Q: What is the target?

A: Lactoylglutathione lyase, or possibly one domain of it. A nanobody is modelled against a patch of its loops and the neighbouring helices and strands. All structures and mutation effects here are computed, not measured.

Q: The target sequence is: MLLRLEHANITVTDVDAAKRFLKIAFPEFKVRGSGTTENEEYTKRWEHFGTDERYLALEMLDPPGATDRKPYRDPGVNHIGFVVGDLPALRDRLMAAGYWAGDLREEGEGPARLRSYIFDDLGMEWEFVQYLTEDVEKMNVYEP

The starting nanobody is: EVQLVESGGGLVQAGGSLRLSCVASGIIIEKNIMAWYRQPPGNERDWVATIFREYTSYADSVKGRFTVSRDNAKNTLYLQMNSLEPEDTATYYCWDRLRDIWGQGTLVTVSS

Backbone model:
Amino acid sequence: MLLRLEHANITVTDVDAAKRFLKIAFPEFKVRGSGTTENEEYTKRWEHFGTDERYLALEMLDPPGATDRKPYRDPGVNHIGFVVGDLPALRDRLMAAGYWAGDLREEGEGPARLRSYIFDDLGMEWEFVQYLTEDVEKMNVYEP
Amino acid sequence: EVQLVESGGGLVQAGGSLRLSCVASGIIIEKNIMAWYRQPPGNERDWVATIFREYTSYADSVKGRFTVSRDNAKNTLYLQMNSLEPEDTATYYCWDRLRDIWGQGTLVTVSS
């Protein structure tokens, strides 16, 4: 019955590189399903990668499509955000694996949350948030 | 063939400085996540620093003392190491994370 975001479908240049990043961030992620389709222009490889309830629908084309979108300038997705239980630990795992991770930022009263942005190998930006309160009103305050 | 070749290691007194270089051939490193790791004698390889575009990050043990940078015209990654301590003694490696390609390493020995 509950409304939730089940998946996002994104085209990437390398599904395996995306999965490596996501698996380190979320050790519980697994392939839910996979396949290929093709037409006269390309072969598409797709994989649904995540948990039983929430996942990323990753796909790549051979030959690849255009990659000239400018994030935060051209229309489109700029980043995808996840709520996580232990952001410092997640950030430490990714940094130890050699990824760049943004500073761990405290926001809201108390503070109410921790936040970090991290890039994968393909230049995709991911956002991770840990709430430090269960009070929904405090979660929704953007001031210190 | 894709290669990463480190250089600039050597023997240095505590408190001294060294600059390591990692020259890439067969790939262009400008847009890649590149990293430095080090392996102290008898220990596992530990992450040191990462560079991606203009963004950098550092292990706590080296923050403020080490600086990673890149010269795109020379396709070369650098690690500037200042205020060296004996605990920094290790073989230093550069790494192209996406391609999982390591250099052969350059030894840094910091004497007290």
């Amino acid at each position: 019955m509950l409304l939730r975001l089940e998946h996002a479908n994104i085209t990437v240049t390398d599904v395996d590189a995306a999965k490596r990043f996501l698996k380190i961030a979320f050790p519980e992620f697994k392939v839910r399903g996979s396949g290929t389709t093709e037409n006269e222009e390309y072969t598409k490889r797709w994989e649904h990668f995540g948990t039983d309830e929430r996942y990323l629908a990753l796909e790549m084309l051979d030959p690849p499509g255009a990659t000239d979108r400018k994030p935060y300038r051209d229309p489109g997705v700029n980043h995808i955000g996840f709520v996580v239980g232990d952001l410092p630990a997640l950030r430490d795992r990714l940094m130890a694996a050699g990824y760049w991770a943004g500073d761990l930022r405290e926001e809201g009263e108390g503070p109410a949350r921790l936040r970090s942005y991290i890039f994968d190998d393909l230049g995709m930006e991911w956002e991770f948030v840990q709430y430090l309160t269960e009070d929904v009103e405090k979660m929704n305050v953007y001031e210190p | 063939e894709v290669q990463l070749v480190e250089s600039g290691g050597g023997l240095v007194q505590a408190g001294g400085s060294l600059r390591l270089s990692c020259v890439a051939s067969g790939i262009i490193i400008e847009k890649n996540i590149m990293a430095w790791y080090r392996q102290p004698p008898g220990n596992e390889r530990d992450w040191v620093a990462t560079i991606f575009r203009e963004y950098t990050s550092y292990a706590d043990s080296v923050k403020g003392r080490f600086t990673v940078s890149r010269d795109n015209a020379k396709n070369t990654l650098y690690l500037q190491m200042n205020s060296l301590e004996p605990e920094d003694t290790a073989t230093y490696y550069c790494w192209d994370r996406l391609r999982d390609i390591w250099g052969q390493g350059t030894l840094v020995t910091v004497s007290s």

Numbering each chain sequentially, without an antibody scheme, what forms the site?

A: The target's Met95, Ala96, Ala97, Gly98, Tyr99 and Trp100 form one stretch, and Phe119 through Gly123 another, including the acidic Asp121. Its Arg20 lies nearby.

Q: In the binder, CDR1's Ile33 rests on target Tyr99, CDR2's Ser57 brushes target Met95 and Tyr99 through Ala101, and CDR3's Trp95 grazes target Ala97 and Gly98. Is the Ile33Val, Ser57Asp, Trp95Tyr mutant expected to keep, gain or lose binding?

A: Likely to lose a great deal, with no reliable placement on the target. Reduced packing or the added charge could be responsible, but the mutations cannot be separated.

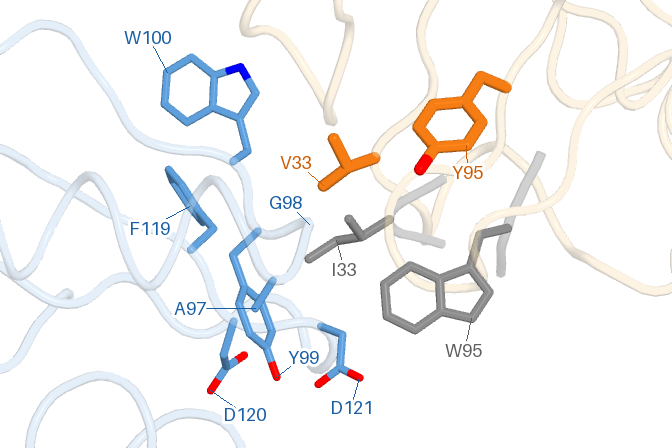
Ile33Val and Trp95Tyr near target Gly98, Tyr99 and Trp100, with old side chains gray, new ones orange and target residues blue. Here and below, any dashes link polar atoms that lie close in one sampled model; only those that persist from model to model count as bonds in the text.

Q: Binder Ala35 skims target Gly98, and binder Phe52 lies against target Phe119 and Gly123. CDR3's Arg97, though near the target's positive Arg20, contacts its Gly98, hydrogen-bonds to its Tyr99 and forms a salt bridge with its Asp121. How would you classify Ala35Asn, Phe52Ile and Arg97Phe together?

A: As strongly affinity-reducing in the prediction. No convincing complex forms, plausibly because both the salt bridge and the ring at binder position 52 are gone.

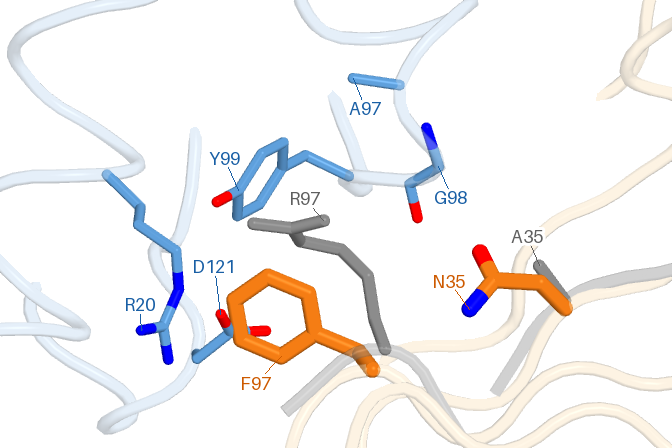
Arg97Phe and Ala35Asn, overlaid on the earlier pose, beside target Arg20, Gly98, Tyr99 and Asp121.

Q: CDR2's Thr50 hydrogen-bonds to the target's Gly98 backbone and nestles against its Gly98, Tyr99 and Trp100. Which way does binding move with Thr50Ile, Ile33Thr and Arg97Lys?

A: Predicted binding falls steeply, and the docking is uncertain. Lysine keeps the charge but lacks arginine's hydrogen-bonding geometry, isoleucine has no hydroxyl, and threonine offers less hydrophobic surface. Any of these might matter.

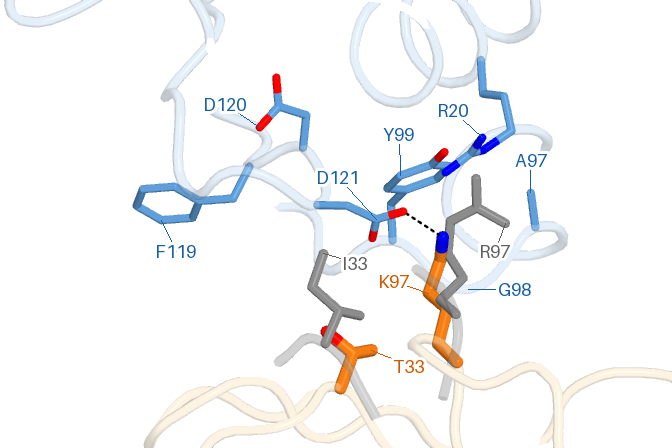
Arg97Lys and Ile33Thr near target Arg20, Tyr99 and Asp121.

Q: Should Ile33Leu alone, at the contact with target Tyr99, keep, gain or lose binding?

A: It is likely to lose heavily, and no dependable pose emerges. Leucine matches isoleucine in size and greasiness, so branching close to the backbone may matter, either for fitting the target's ring or for shaping CDR1.

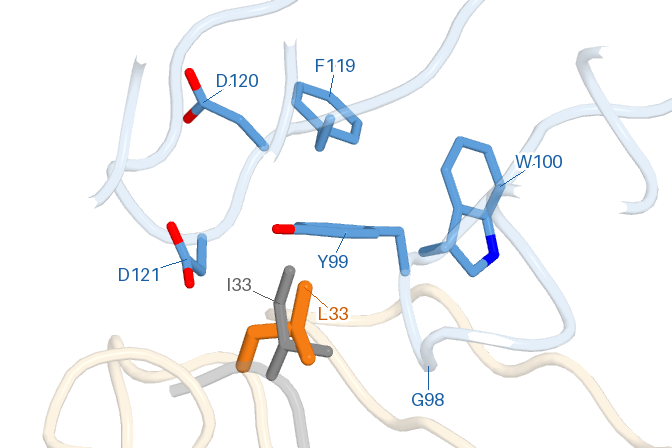
Ile33Leu beside target Tyr99, Phe119 and Asp121.

Q: CDR1's Ile28 and Glu30 make no stable target contact, while CDR2's Tyr58 just reaches target Met95. Is the Ile28Thr, Glu30Asp, Tyr58Phe mutant affinity-enhancing, affinity-reducing or neutral?

A: It is predicted to be strongly affinity-enhancing and becomes the current lead, carrying all three mutations forward. None of the new residues touches the target consistently, so the contacts do not explain the gain.

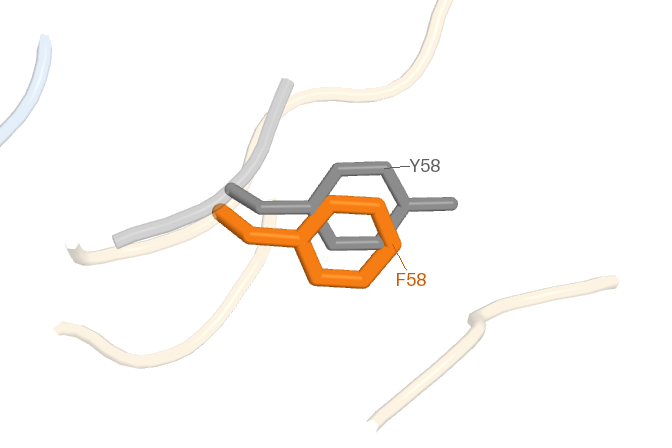
Tyr58Phe, with no target residue close enough to draw.

Q: CDR1's Asn32 has no lasting target contact. In CDR2, Tyr55 leans on target Trp100 and Phe119, and Thr56 makes a backbone hydrogen bond to that tryptophan. Where does binding go with Asn32Tyr, Tyr55Phe and Thr56Ile?

A: Upward, as modelled, making this the current lead. Binder Phe55 keeps both aromatic partners, Ile56 only grazes the tryptophan without the hydrogen bond, and Tyr32 makes no stable contact. A less polar ring may suit this aromatic patch, though no single mutation can take the credit.

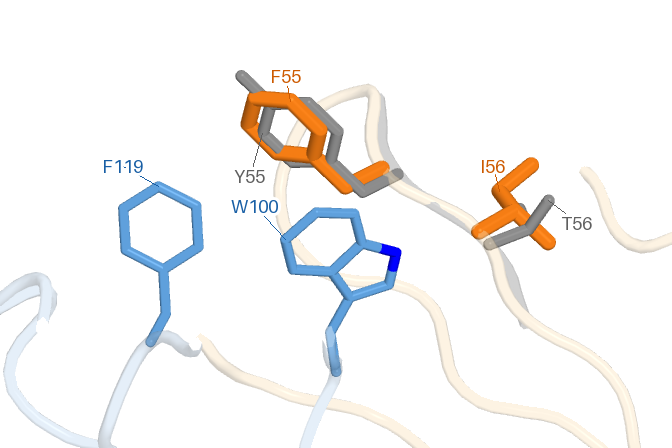
Tyr55Phe and Thr56Ile beside target Trp100 and Phe119.

Q: Thr50Ile, Phe52Leu and Ser57Leu alter CDR2 where it bonds to target Gly98, meets target Phe119 and brushes target Trp100, respectively. Is binding expected to hold, rise or fall?

A: It is expected to fall far below the current lead's, with no trustworthy pose. Losing the hydroxyl, losing the ring or crowding binder position 57 could each contribute.

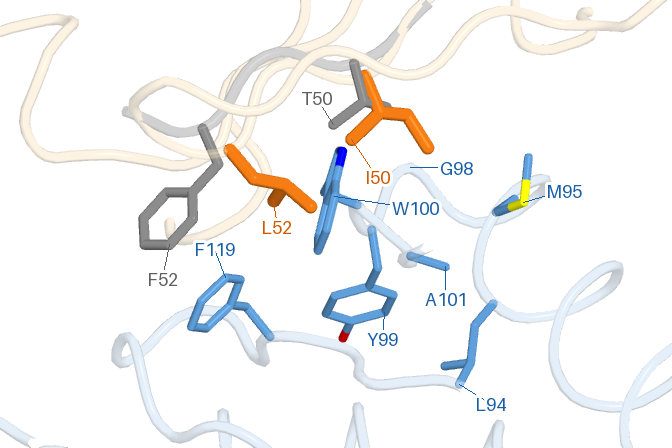
Thr50Ile and Phe52Leu, overlaid on the earlier pose, near target Gly98, Trp100 and Phe119.

Q: In the current lead, Arg97 engages target Tyr99 and Asp121 and also hydrogen-bonds to the target's Ala97 backbone. Its CDR3 neighbour Leu98 rests against that aspartate. How do Arg97Val and Leu98Tyr classify, together with Ser57Met beside target Trp100?

A: As sharply affinity-reducing, by prediction. The nanobody finds no clear position, perhaps because valine can supply neither the charge nor the side-chain hydrogen bonds, though the bulkier replacements may also hurt.

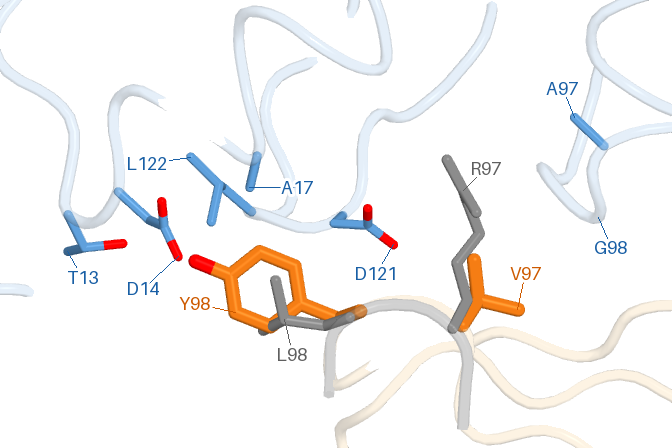
Arg97Val and Leu98Tyr, overlaid on the earlier pose, near target Ala97, Asp121 and Leu122.

Q: Which direction does binding take with Phe55Val, at the contact with target Trp100 and Phe119?

A: Far downward in the prediction, leaving the complex unresolved. Valine is hydrophobic but probably too small to span those rings as phenylalanine or tyrosine can.

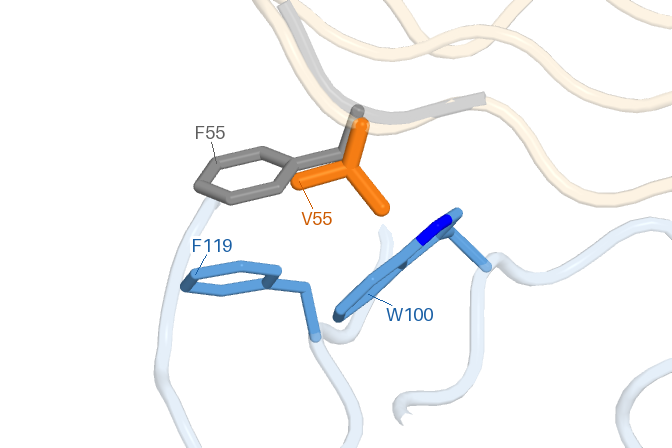
Phe55Val, overlaid on the earlier pose, beside target Trp100 and Phe119.

Q: Would Thr50Lys, replacing the hydrogen-bond partner of target Gly98, keep, gain or lose binding?

A: A large loss is likely, and no credible arrangement appears. A long, charged side chain presumably fits poorly where threonine tucks against the target's backbone.

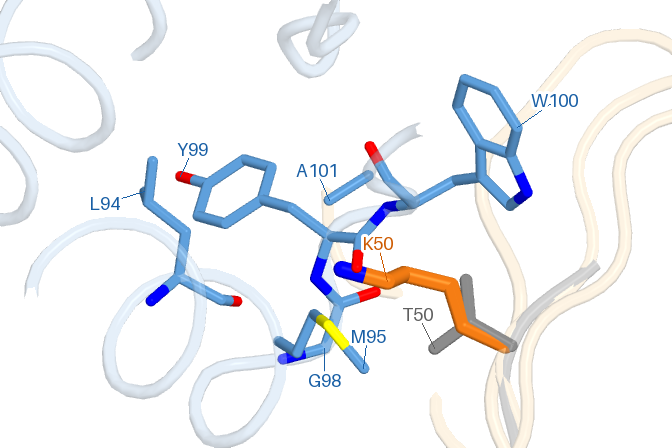
Thr50Lys, overlaid on the earlier pose, near target Gly98, Tyr99 and Trp100.

Q: How would you class Arg97Asn alone, at the contact with target Ala97, Tyr99 and Asp121?

A: As greatly reducing computed affinity, with no settled binding mode. Asparagine can hydrogen-bond, but it is short and neutral, suggesting that polarity alone is insufficient here.

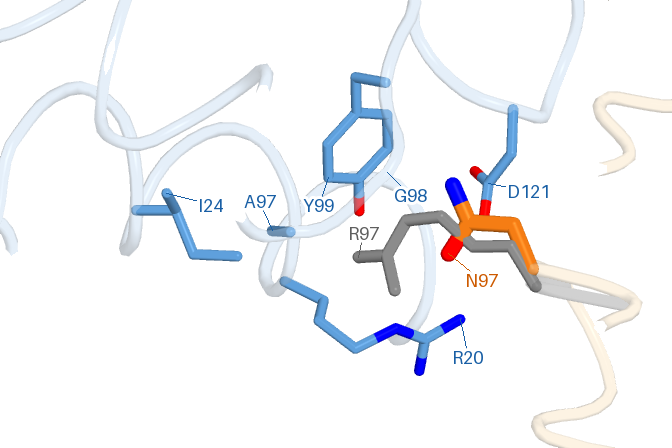
Arg97Asn near target Arg20, Ala97, Tyr99 and Asp121.

Q: CDR2's Arg53 lightly touches target Phe119 and Gly123. Which way does binding move when Arg53Lys joins Arg97Val and Leu98Pro, both at target Asp121?

A: Modelled binding drops sharply, and the placement is unreliable. The salt bridge is again impossible, and proline may additionally distort CDR3.

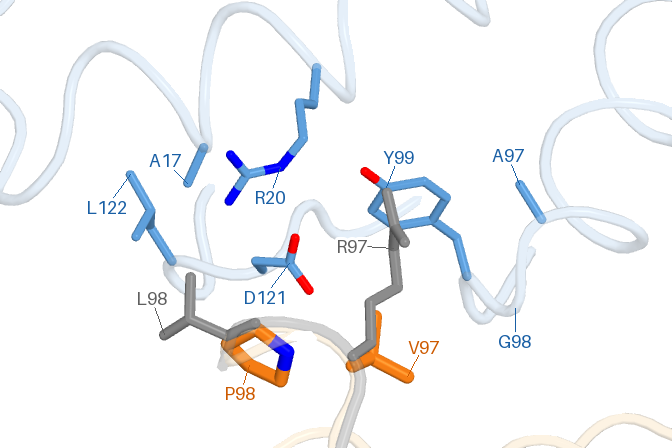
Arg97Val and Leu98Pro, overlaid on the earlier pose, near target Tyr99, Asp121 and Leu122.

Q: Binder Ser57 only skims target Trp100. Is Ser57Gly expected to keep, gain or lose binding?

A: Likely to gain, and this mutant becomes the current lead. Glycine still touches the tryptophan only lightly, but binder Ile56 now makes the backbone hydrogen bond to it. Glycine's flexibility may let the neighbouring backbone settle into place.

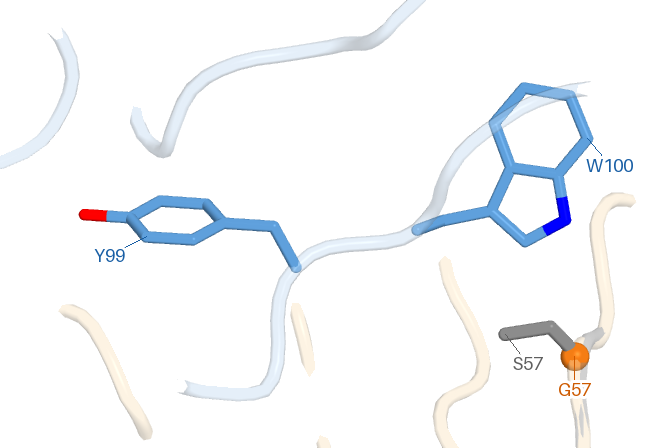
Ser57Gly beside target Tyr99 and Trp100.

Q: Is Arg97Ile, replacing the partner of target Ala97, Tyr99 and Asp121, enhancing, reducing or neutral for affinity?

A: It is predicted to be strongly reducing, without a well-defined complex. Hydrophobic bulk apparently cannot replace arginine's polar bonds, even though it removes a like charge near target Arg20.

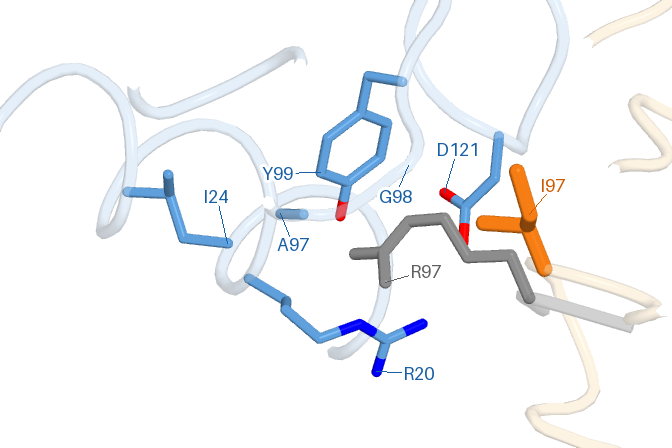
Arg97Ile near target Arg20, Tyr99 and Asp121.

Q: Where does binding go with Ile33Arg at target Tyr99, Phe55Asn at target Trp100 and Phe119, and Gly57Ser beside that tryptophan?

A: Steeply downward, as computed, with no convincing fit. Serine is tolerated in earlier leads, so putting polar side chains at the hydrophobic contacts seems the likelier cause.

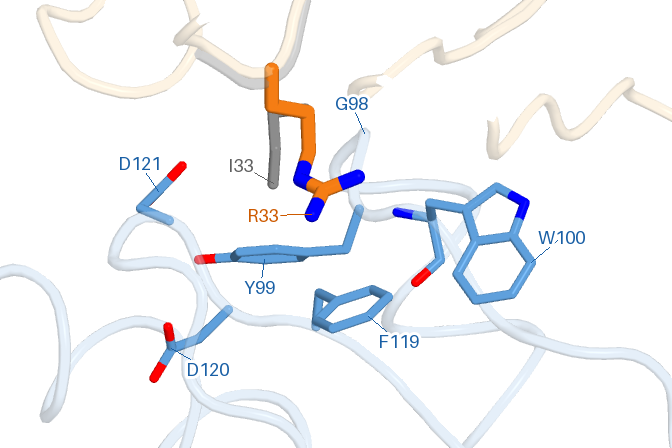
Ile33Arg, overlaid on the earlier pose, near target Tyr99, Phe119 and Asp121.

Q: Which design is best overall?

A: The one carrying Ile28Thr, Glu30Asp, Asn32Tyr, Tyr55Phe, Thr56Ile, Ser57Gly and Tyr58Phe. Its predicted binding is far better than the starting nanobody's, and its interface is confidently modelled.

Its sequence is: EVQLVESGGGLVQAGGSLRLSCVASGITIDKYIMAWYRQPPGNERDWVATIFREFIGFADSVKGRFTVSRDNAKNTLYLQMNSLEPEDTATYYCWDRLRDIWGQGTLVTVSS

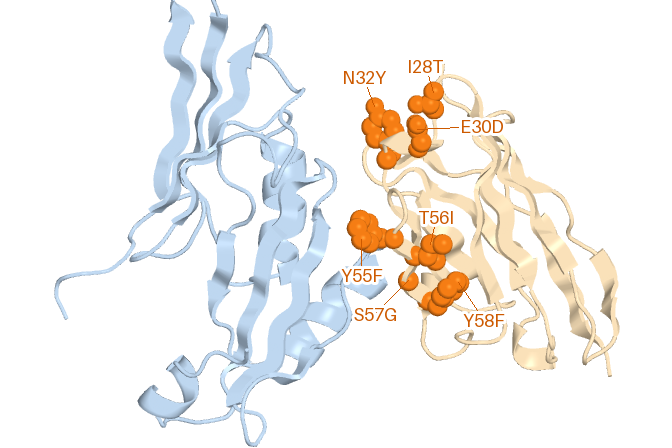
The final complex, with the target pale blue, the binder pale orange and side chains that differ from the start as orange spheres.

Q: What does this target want from a binder?

A: The predictions favor hydrophobic cover for its aromatic residues, anchored by hydrogen bonds to its backbone. The cover comes from binder Ile33 on target Tyr99, binder Phe52 on target Phe119, and a ring at binder position 55 across target Trp100 and Phe119. The binder's compact Thr50 bonds to the target's Gly98 backbone, and glycine at binder position 57 appears to help its neighbour bond to target Trp100.

They also favor arginine at binder position 97, reaching target Ala97, Tyr99 and Asp121, with binder Leu98 alongside. In the framework, Tyr37 bonds to the target's backbone from Ala96 to Gly98, and Trp47 covers target Met95 and Ala96, although neither is tested by mutation.

The predictions argue against replacing the binder's Arg97, shrinking its Phe55, putting a long charged residue at its position 50, or reshaping its Ile33 even to leucine. They favor keeping that core chemistry and varying the positions around it.